Antibody substitutions against a Xanthobacter 2Fe-2S protein

The target is a 2Fe-2S iron-sulfur cluster-binding protein from Xanthobacter.

Target sequence: MARFTVETRSGDRQEVSGRDGASLLKAIRKGGIEELTAQCGGGCACATCHVFVTFPAGLAAPQISPGESRMLATSAARSLASRLACQLKLEPAMEGMVVVIAPGEPGSF

Starting antibody Fv, numbered sequentially along each chain: VH: QVQLKESGPGLVAPSQSLSITCTVSGFSLTSYAVHWVRQPPGKGLEWLGVIYLKGNIRYNSALMSRLSINRDNSKSQVFLKLNSLQTDDTAIYYCARGGEGGGRYFDYWGQGTLVTVSA VL: DIQMTQSPASLSASVGETVTITCRASENIIDFLAWYQHKQGKSPQLLVYNMIRLAEGVPSRFSGSGSGTQFSLKINSLQPEDFGSYYCQHYHDPPYTFGGGTKLEIK

Modelled complex:
Amino acid sequence: MARFTVETRSGDRQEVSGRDGASLLKAIRKGGIEELTAQCGGGCACATCHVFVTFPAGLAAPQISPGESRMLATSAARSLASRLACQLKLEPAMEGMVVVIAPGEPGSF
Amino acid sequence: QVQLKESGPGLVAPSQSLSITCTVSGFSLTSYAVHWVRQPPGKGLEWLGVIYLKGNIRYNSALMSRLSINRDNSKSQVFLKLNSLQTDDTAIYYCARGGEGGGRYFDYWGQGTLVTVSA
Amino acid sequence: DIQMTQSPASLSASVGETVTITCRASENIIDFLAWYQHKQGKSPQLLVYNMIRLAEGVPSRFSGSGSGTQFSLKINSLQPEDFGSYYCQHYHDPPYTFGGGTKLEIK
Repeated sequence: MARFTVETRSGDRQEVSGRDGASLLKAIRKGGIEELTAQCGGGCACATCHVFVTFPAGLAAPQISPGESRMLATSAARSLASRLACQLKLEPAMEGMVVVIAPGEPGSF
Repeated sequence: QVQLKESGPGLVAPSQSLSITCTVSGFSLTSYAVHWVRQPPGKGLEWLGVIYLKGNIRYNSALMSRLSINRDNSKSQVFLKLNSLQTDDTAIYYCARGGEGGGRYFDYWGQGTLVTVSA
Repeated sequence: DIQMTQSPASLSASVGETVTITCRASENIIDFLAWYQHKQGKSPQLLVYNMIRLAEGVPSRFSGSGSGTQFSLKINSLQPEDFGSYYCQHYHDPPYTFGGGTKLEIK
């Protein structure tokens, strides 16, 4: 179980929790934050679930697959903190991370 | 043709309040955050606060006891009020639009309005 | 609150020179860092966001770099229109504070 902070596009911050191995996207949506979508259903074929993640100190950021990297490259908002929420699986070491929902992109994929 | 324009009182006495109106065009206040920034004469930029898309507000903690931000979406206006003025509140006051990338840097700025606090 | 320390406070350079302005954050801000140009009598103008990305219409002679807590704005081949003040700003967490500024003057 990991508890973490989610900041919405409106600047509101909420605490969200999720089970180990659950996708970050699913945990955020189950927490009632529906503005984060995945038009491709989490298949890494779009960037609509784009978030910025600040991992806890001491945690090496999980590796970004080439497919995730290609989808993120289509976003003008891409940052070194960018992840697709559907591609990140929760683990206990992520306790206390801060997740910021990226600006709404057109559903271009 | 995104535009922001500040309108303020010019000269205000100490201990009074200032009120500044930011009128925006080319975007909706329900789609972008609006920030307030000031620059005292001969000094740098100071962030004052933000009103977000859904109307929630964050203030610079150094000023939050004296500062309020409100808006009227139907008039495309954002309001800044600063109470209990002191002479060091003399500054050019700007409103600025939060950018879509990251959502928290300022891609368009108003021209600014000078407010002088003097007896 | 995150403090932004900008250096130098002032800088003199000739047209055609290359200059670098630096900014240090008191905490890790990843790449949530913007640079603004502010000319006397005008409003500030966004140059760089997310540390390295040029805002629309900004000439490629401007570039940002850095990571975490250390950041730079580089201006290659200075032009007459580049003289003015430059500010860094973080947007990791509120308050979104600015550096103290760098005044770039013609030598």

Every structure and every verdict on binding here comes from computer prediction, not measurement.

What does heavy-chain G101D do to the starting design? This CDR-H3 glycine only grazes target P103. The mutant is expected to be a much weaker binder. It has no reliable modelled pose, so the contacts offer no explanation, and the starting design remains the running best.

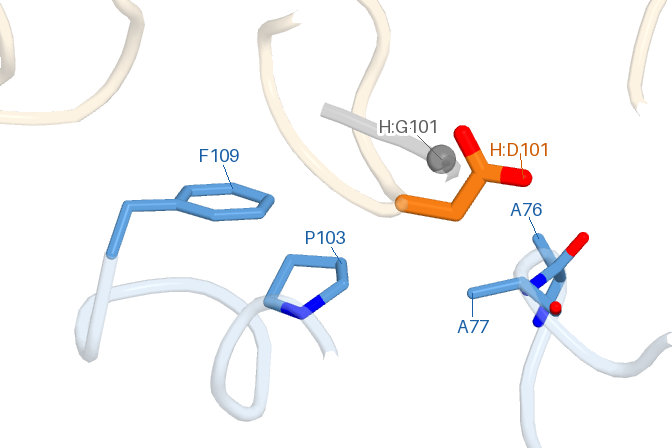
Heavy-chain G101D with target A76, A77, P103 and F109, showing the old side chain in gray, the new one in orange and target residues in blue. Only one of the repeated predictions is pictured each time, with dashes for its possible hydrogen bonds; some don't hold up in repeat predictions, and the text doesn't count them.

How does the antibody respond to heavy-chain Y105I/light-chain H92F? Y105, in CDR-H3, has no consistent target contact, while H92, in CDR-L3, brushes target T54. A much weaker binder is expected, and the pair is dropped. The complex cannot be placed with confidence, and neither substitution can be singled out as the cause.

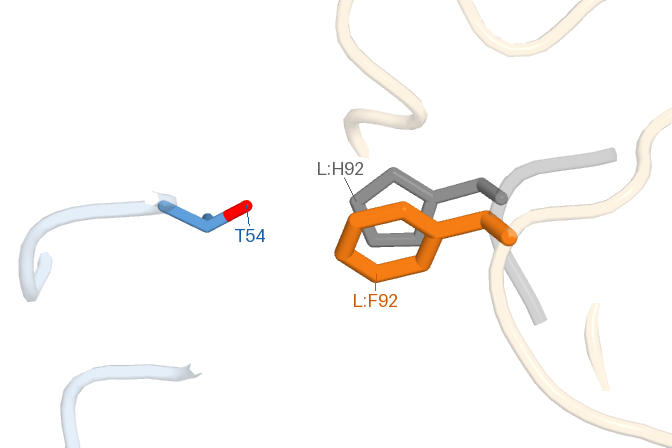
Light-chain H92F with target T54.

What follows from heavy-chain G99Y/E100A in CDR-H3? G99 makes no lasting contact, and E100 just reaches target P103 and G104. This mutant is expected to be a stronger binder and becomes the running best. Y99 rests against target P103, which A100 touches lightly. Aromatic rings pair well with proline, and alanine removes a charge beside a nonpolar residue, so either change could help.

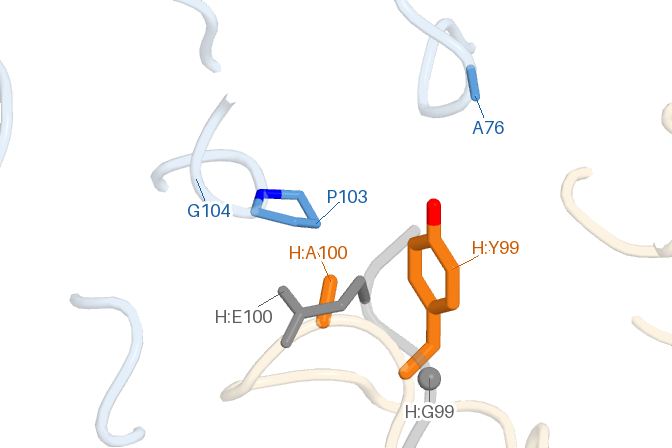
Heavy-chain G99Y/E100A with target A76, P103 and G104.

What happens when heavy-chain Y32R/G103A is added? Neither Y32 in CDR-H1 nor G103 in CDR-H3 is in regular contact with the target. The result is expected to be a stronger binder, and both substitutions join the running best. R32 hydrogen-bonds to the backbone of target P106, A103 sits against target P103, and heavy-chain Y99 and A100 now lie against target P106. Heavy-chain R58 and R104 also no longer sit close to the like charge of target R13. A snugger fit around the prolines and less repulsion may both contribute.

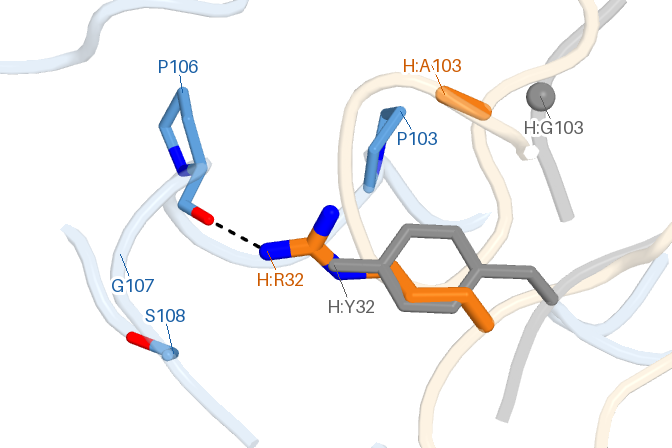
Heavy-chain Y32R/G103A with target P103, P106, G107 and S108.

Where does heavy-chain Y99G/light-chain I30M lead? Y99 leans on target P106, and I30, in CDR-L1, on target A81. Compared with the running best, this is expected to be a much weaker binder. No trustworthy pose emerges. Removing the ring plausibly leaves the proline uncovered, although the longer, more flexible methionine could also be responsible.

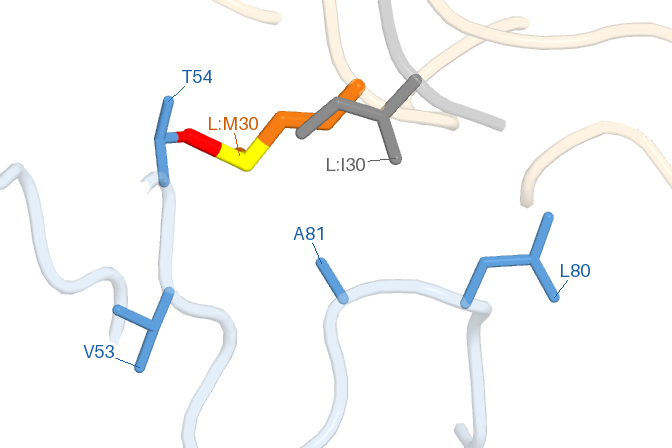
Light-chain I30M with target V53, T54, L80 and A81.

What is the effect of heavy-chain S31Q/light-chain D31V? The serine touches target F109. The aspartate nestles against target S79 and L80, hydrogen-bonding to S79 and to the backbone of L80. The expectation is a much weaker binder, so neither change is kept. The pose is uncertain, but valine's side chain cannot accept hydrogen bonds, which makes it a likely cause. A cost from the larger glutamine cannot be excluded.

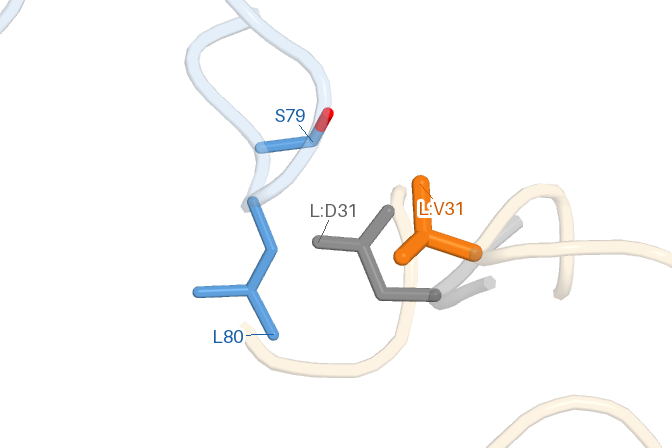
Light-chain D31V with target S79 and L80.

How does heavy-chain R32I/light-chain Y49N fare? R32 hydrogen-bonds to the backbone of target P106, and Y49, a framework residue, to that of target A76. The mutant is expected to be a weaker binder than the running best. Neither replacement keeps a steady contact. The pose shifts, and heavy-chain N56 and R58 lose their backbone hydrogen bonds to target S10 and G11. Isoleucine has no side-chain donor and asparagine may be too short, so the antibody probably loses its hold at both sites.

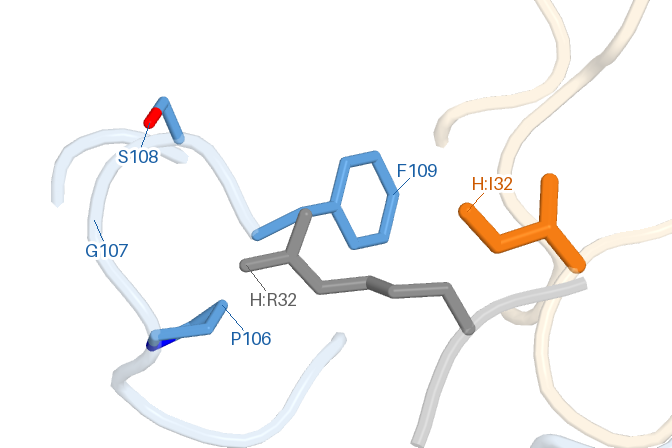
Heavy-chain R32I with target P106, G107, S108 and F109.

What about heavy-chain R32N/light-chain Y49G? These replace the same partners of the target's P106 and A76 backbone. This pair is expected to give a much weaker binder and is discarded. With no dependable pose, the reason is a guess: asparagine lacks arginine's reach, and glycine removes the tyrosine side chain altogether.

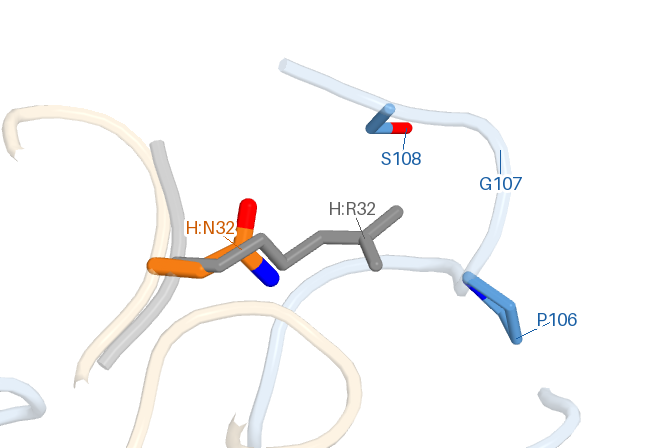
Heavy-chain R32N, laid onto the earlier design's pose, with target P106, G107 and S108.

What comes of heavy-chain R32K/Y52S? R32 holds the backbone of target P106, while Y52, in CDR-H2, covers target S10 and G11. A weaker binder is expected, leaving the running best in place. K32 finds no steady partner, and S52 touches only target S10. Heavy-chain Y99 also loses target P106, and heavy-chain N56 loses target S10. Positive charge alone may not replace arginine's broad hydrogen-bonding group, though the smaller residue at 52 could share the blame.

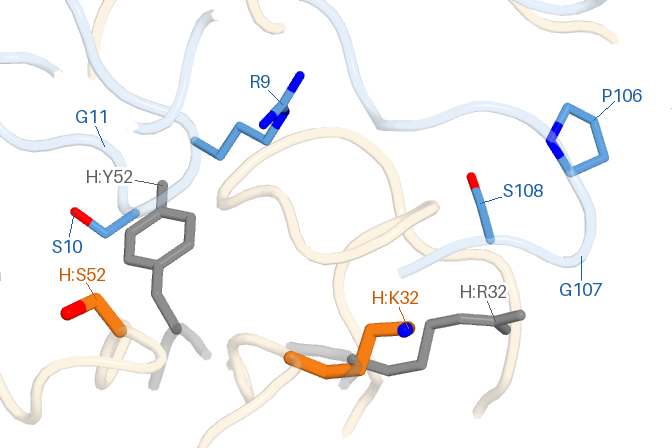
Heavy-chain R32K/Y52S with target R9, S10, G11, P106, G107 and S108.

How does heavy-chain A100H/G101K change matters? A100 sits against target P106, and G101 shares a backbone-to-backbone hydrogen bond with target G104. The mutant is expected to be a weaker binder and is not kept. H100 spreads across target A76, P103 and P106, and K101 retains the backbone bond while also touching target G104. However, heavy-chain R32 and Y99 both lose target P106. The extra bulk may displace more useful contacts than it creates, and lysine may be unwelcome near target R9.

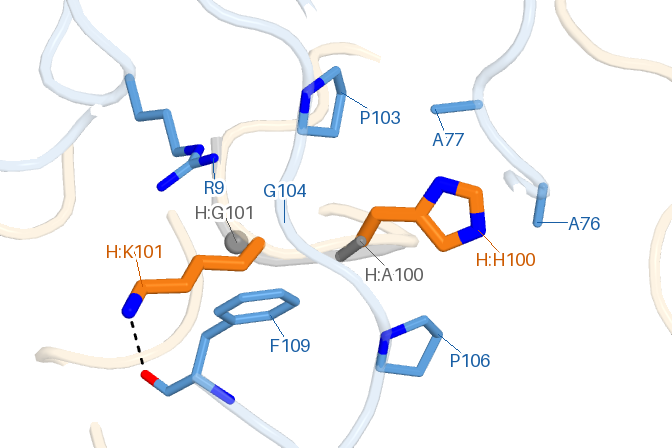
Heavy-chain A100H/G101K with target R9, A76, A77, P103, G104, P106 and F109.

What results from heavy-chain K54Y/A100Y? K54, in CDR-H2, lies against target S10, and A100 against target P106. Here the expectation is a much weaker binder than the running best. Y54 still meets target S10, but Y100 lies on target P103 and E105. Heavy-chain R32 and Y99 again lose target P106, and heavy-chain R104 loses its hydrogen bond to the backbone of target T8. The repeated pattern suggests that a ring at position 100 crowds its neighbours, although neither ring is tested alone.

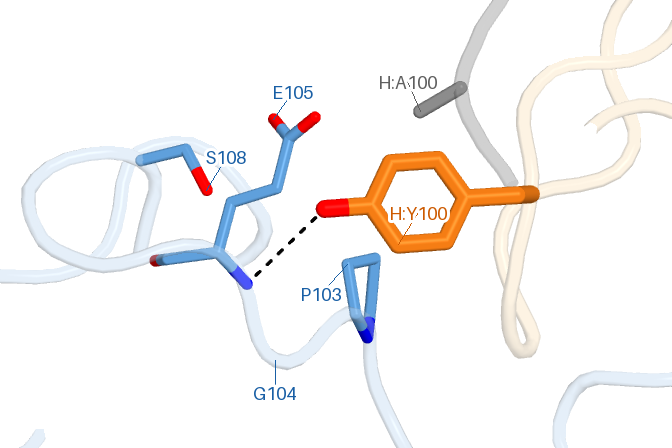
Heavy-chain A100Y, with the old binder laid onto the new pose, beside target P103, G104, E105 and S108.

What does heavy-chain G101D do in the current running best? The glycine's contact here is its backbone hydrogen bond with target G104. The mutant is expected to be a stronger binder and takes over as the running best. D101 preserves that bond and lies against target R9, forming a salt bridge with it. Light-chain R53 also gains backbone hydrogen bonds to target S75 and A76 while giving up its bond to target R78. The same substitution was strongly disfavored in the starting design, so the intervening changes probably position CDR-H3 where the aspartate can meet the arginine.

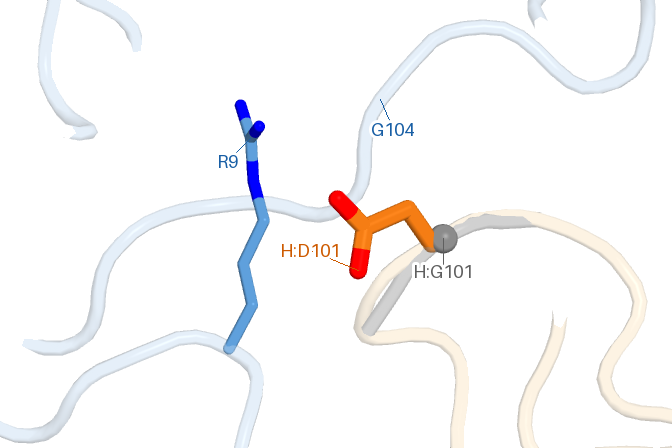
Heavy-chain G101D with target R9 and G104.

What is the outcome of heavy-chain R104Y/light-chain I30D? R104, in CDR-H3, forms a salt bridge with target E7 and hydrogen-bonds to the backbone of target T8 and R9. I30 rests on target A81. This is expected to be a much weaker binder, and the running best stands. No convincing pose is found. Tyrosine cannot supply the salt bridge, and aspartate brings charge to a nonpolar contact, so either could be costly.

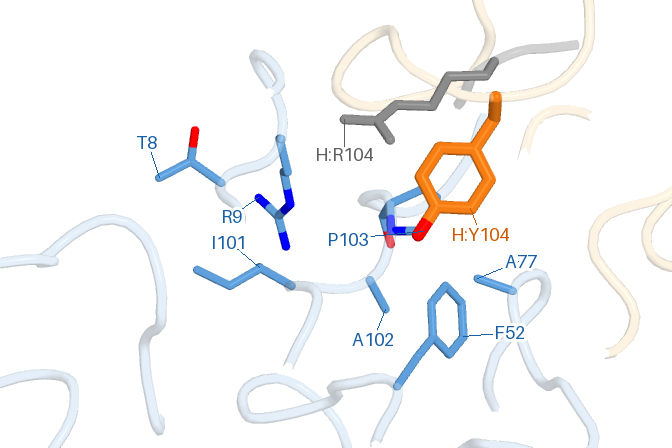
Heavy-chain R104Y, laid onto the earlier design's pose, with target T8, R9, F52, A77, I101, A102 and P103.

What does heavy-chain Y52V do on its own? The tyrosine now contacts only target S10. The mutant is expected to be about as strong a binder as the running best, and Y52 stays. Valine still reaches target S10, while heavy-chain N56 trades its hydrogen bond to that residue for simple packing. The aromatic ring therefore seems dispensable in this background.

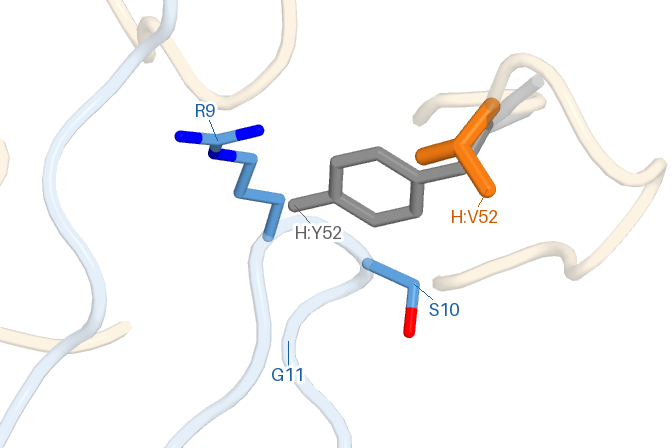
Heavy-chain Y52V with target R9, S10 and G11.

And heavy-chain F27L? This CDR-H1 phenylalanine makes only glancing contact with target F109. Expected binding is essentially unchanged, and the substitution is not adopted. Leucine has no steady target contact, which suggests that the original touch contributes little.

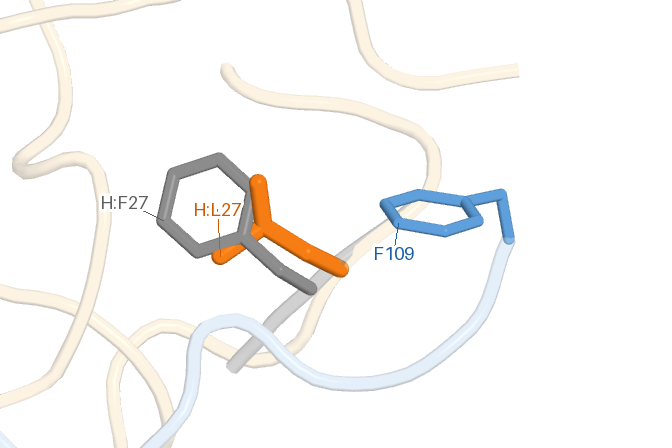
Heavy-chain F27L with target F109.

What happens with heavy-chain S31A/light-chain Y49T? S31 has no consistent contact in the running best, while Y49 lies against target A76 and hydrogen-bonds to its backbone. The mutant is expected to be a much weaker binder and is set aside. A31 picks up target F109, but T49 loses target A76, and light-chain R53 no longer rests on target R78. Threonine's hydroxyl probably cannot reach as far as tyrosine's. Every shorter residue tried at light-chain 49 appears in a mutant predicted to be weaker, though always alongside another substitution.

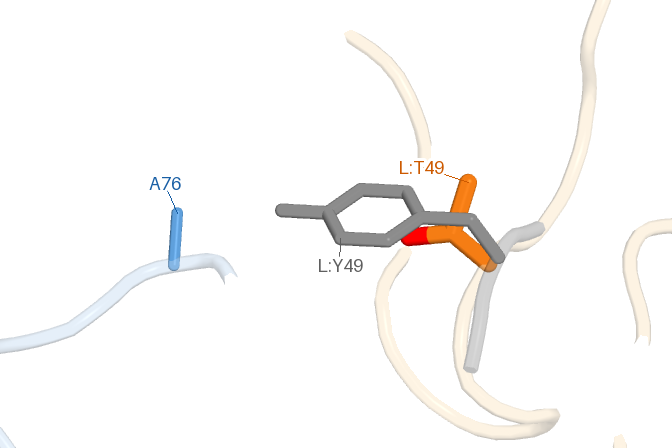
Light-chain Y49T with target A76.

The best design overall carries heavy-chain Y32R/G99Y/E100A/G101D/G103A with the original light chain. It has a confidently modelled interface and is expected to be a much stronger binder than the starting antibody.

Final sequence: VH: QVQLKESGPGLVAPSQSLSITCTVSGFSLTSRAVHWVRQPPGKGLEWLGVIYLKGNIRYNSALMSRLSINRDNSKSQVFLKLNSLQTDDTAIYYCARGYADGARYFDYWGQGTLVTVSA VL: DIQMTQSPASLSASVGETVTITCRASENIIDFLAWYQHKQGKSPQLLVYNMIRLAEGVPSRFSGSGSGTQFSLKINSLQPEDFGSYYCQHYHDPPYTFGGGTKLEIK

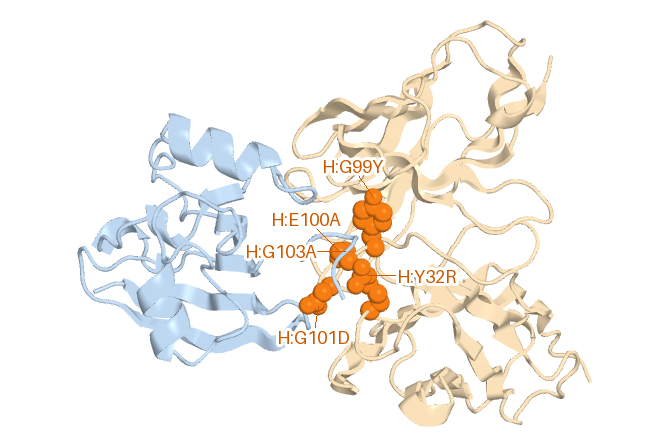
The whole final complex, with the target in pale blue, the antibody in pale orange and side chains that differ from the start as orange spheres.

On this target, the predictions favor a CDR-H3 that combines close packing with matched charges. Heavy-chain Y99 supplies a ring against target P106, while small alanines at heavy-chain 100 and 103 fit against target P106 and P103. With that loop in place, aspartate at heavy-chain 101 pairs with target R9, and arginine at heavy-chain 104 with target E7. Arginine is also favored at heavy-chain 32, although its hydrogen bond is not among the final design's steady contacts. Heavy-chain N56 and R58 add polar contacts along target S10 to D12, whereas heavy-chain 27 tolerates leucine and heavy-chain 52 tolerates valine.

The predictions also favor keeping the light chain's hold on the target loop from S75 to A81. Light-chain D31, Y49, N50 and R53 provide hydrogen bonds, mostly to backbone. Nonpolar light-chain I30 and F32 cover target A81 and F52, and light-chain D93 pairs with target R13. The changes to avoid, judging from paired substitutions, are bulky rings at heavy-chain 100, loss of the ring at heavy-chain 99 or of arginine at heavy-chain 32 or 104, a nonpolar residue at light-chain 31, a negative charge at light-chain 30 and a short side chain at light-chain 49.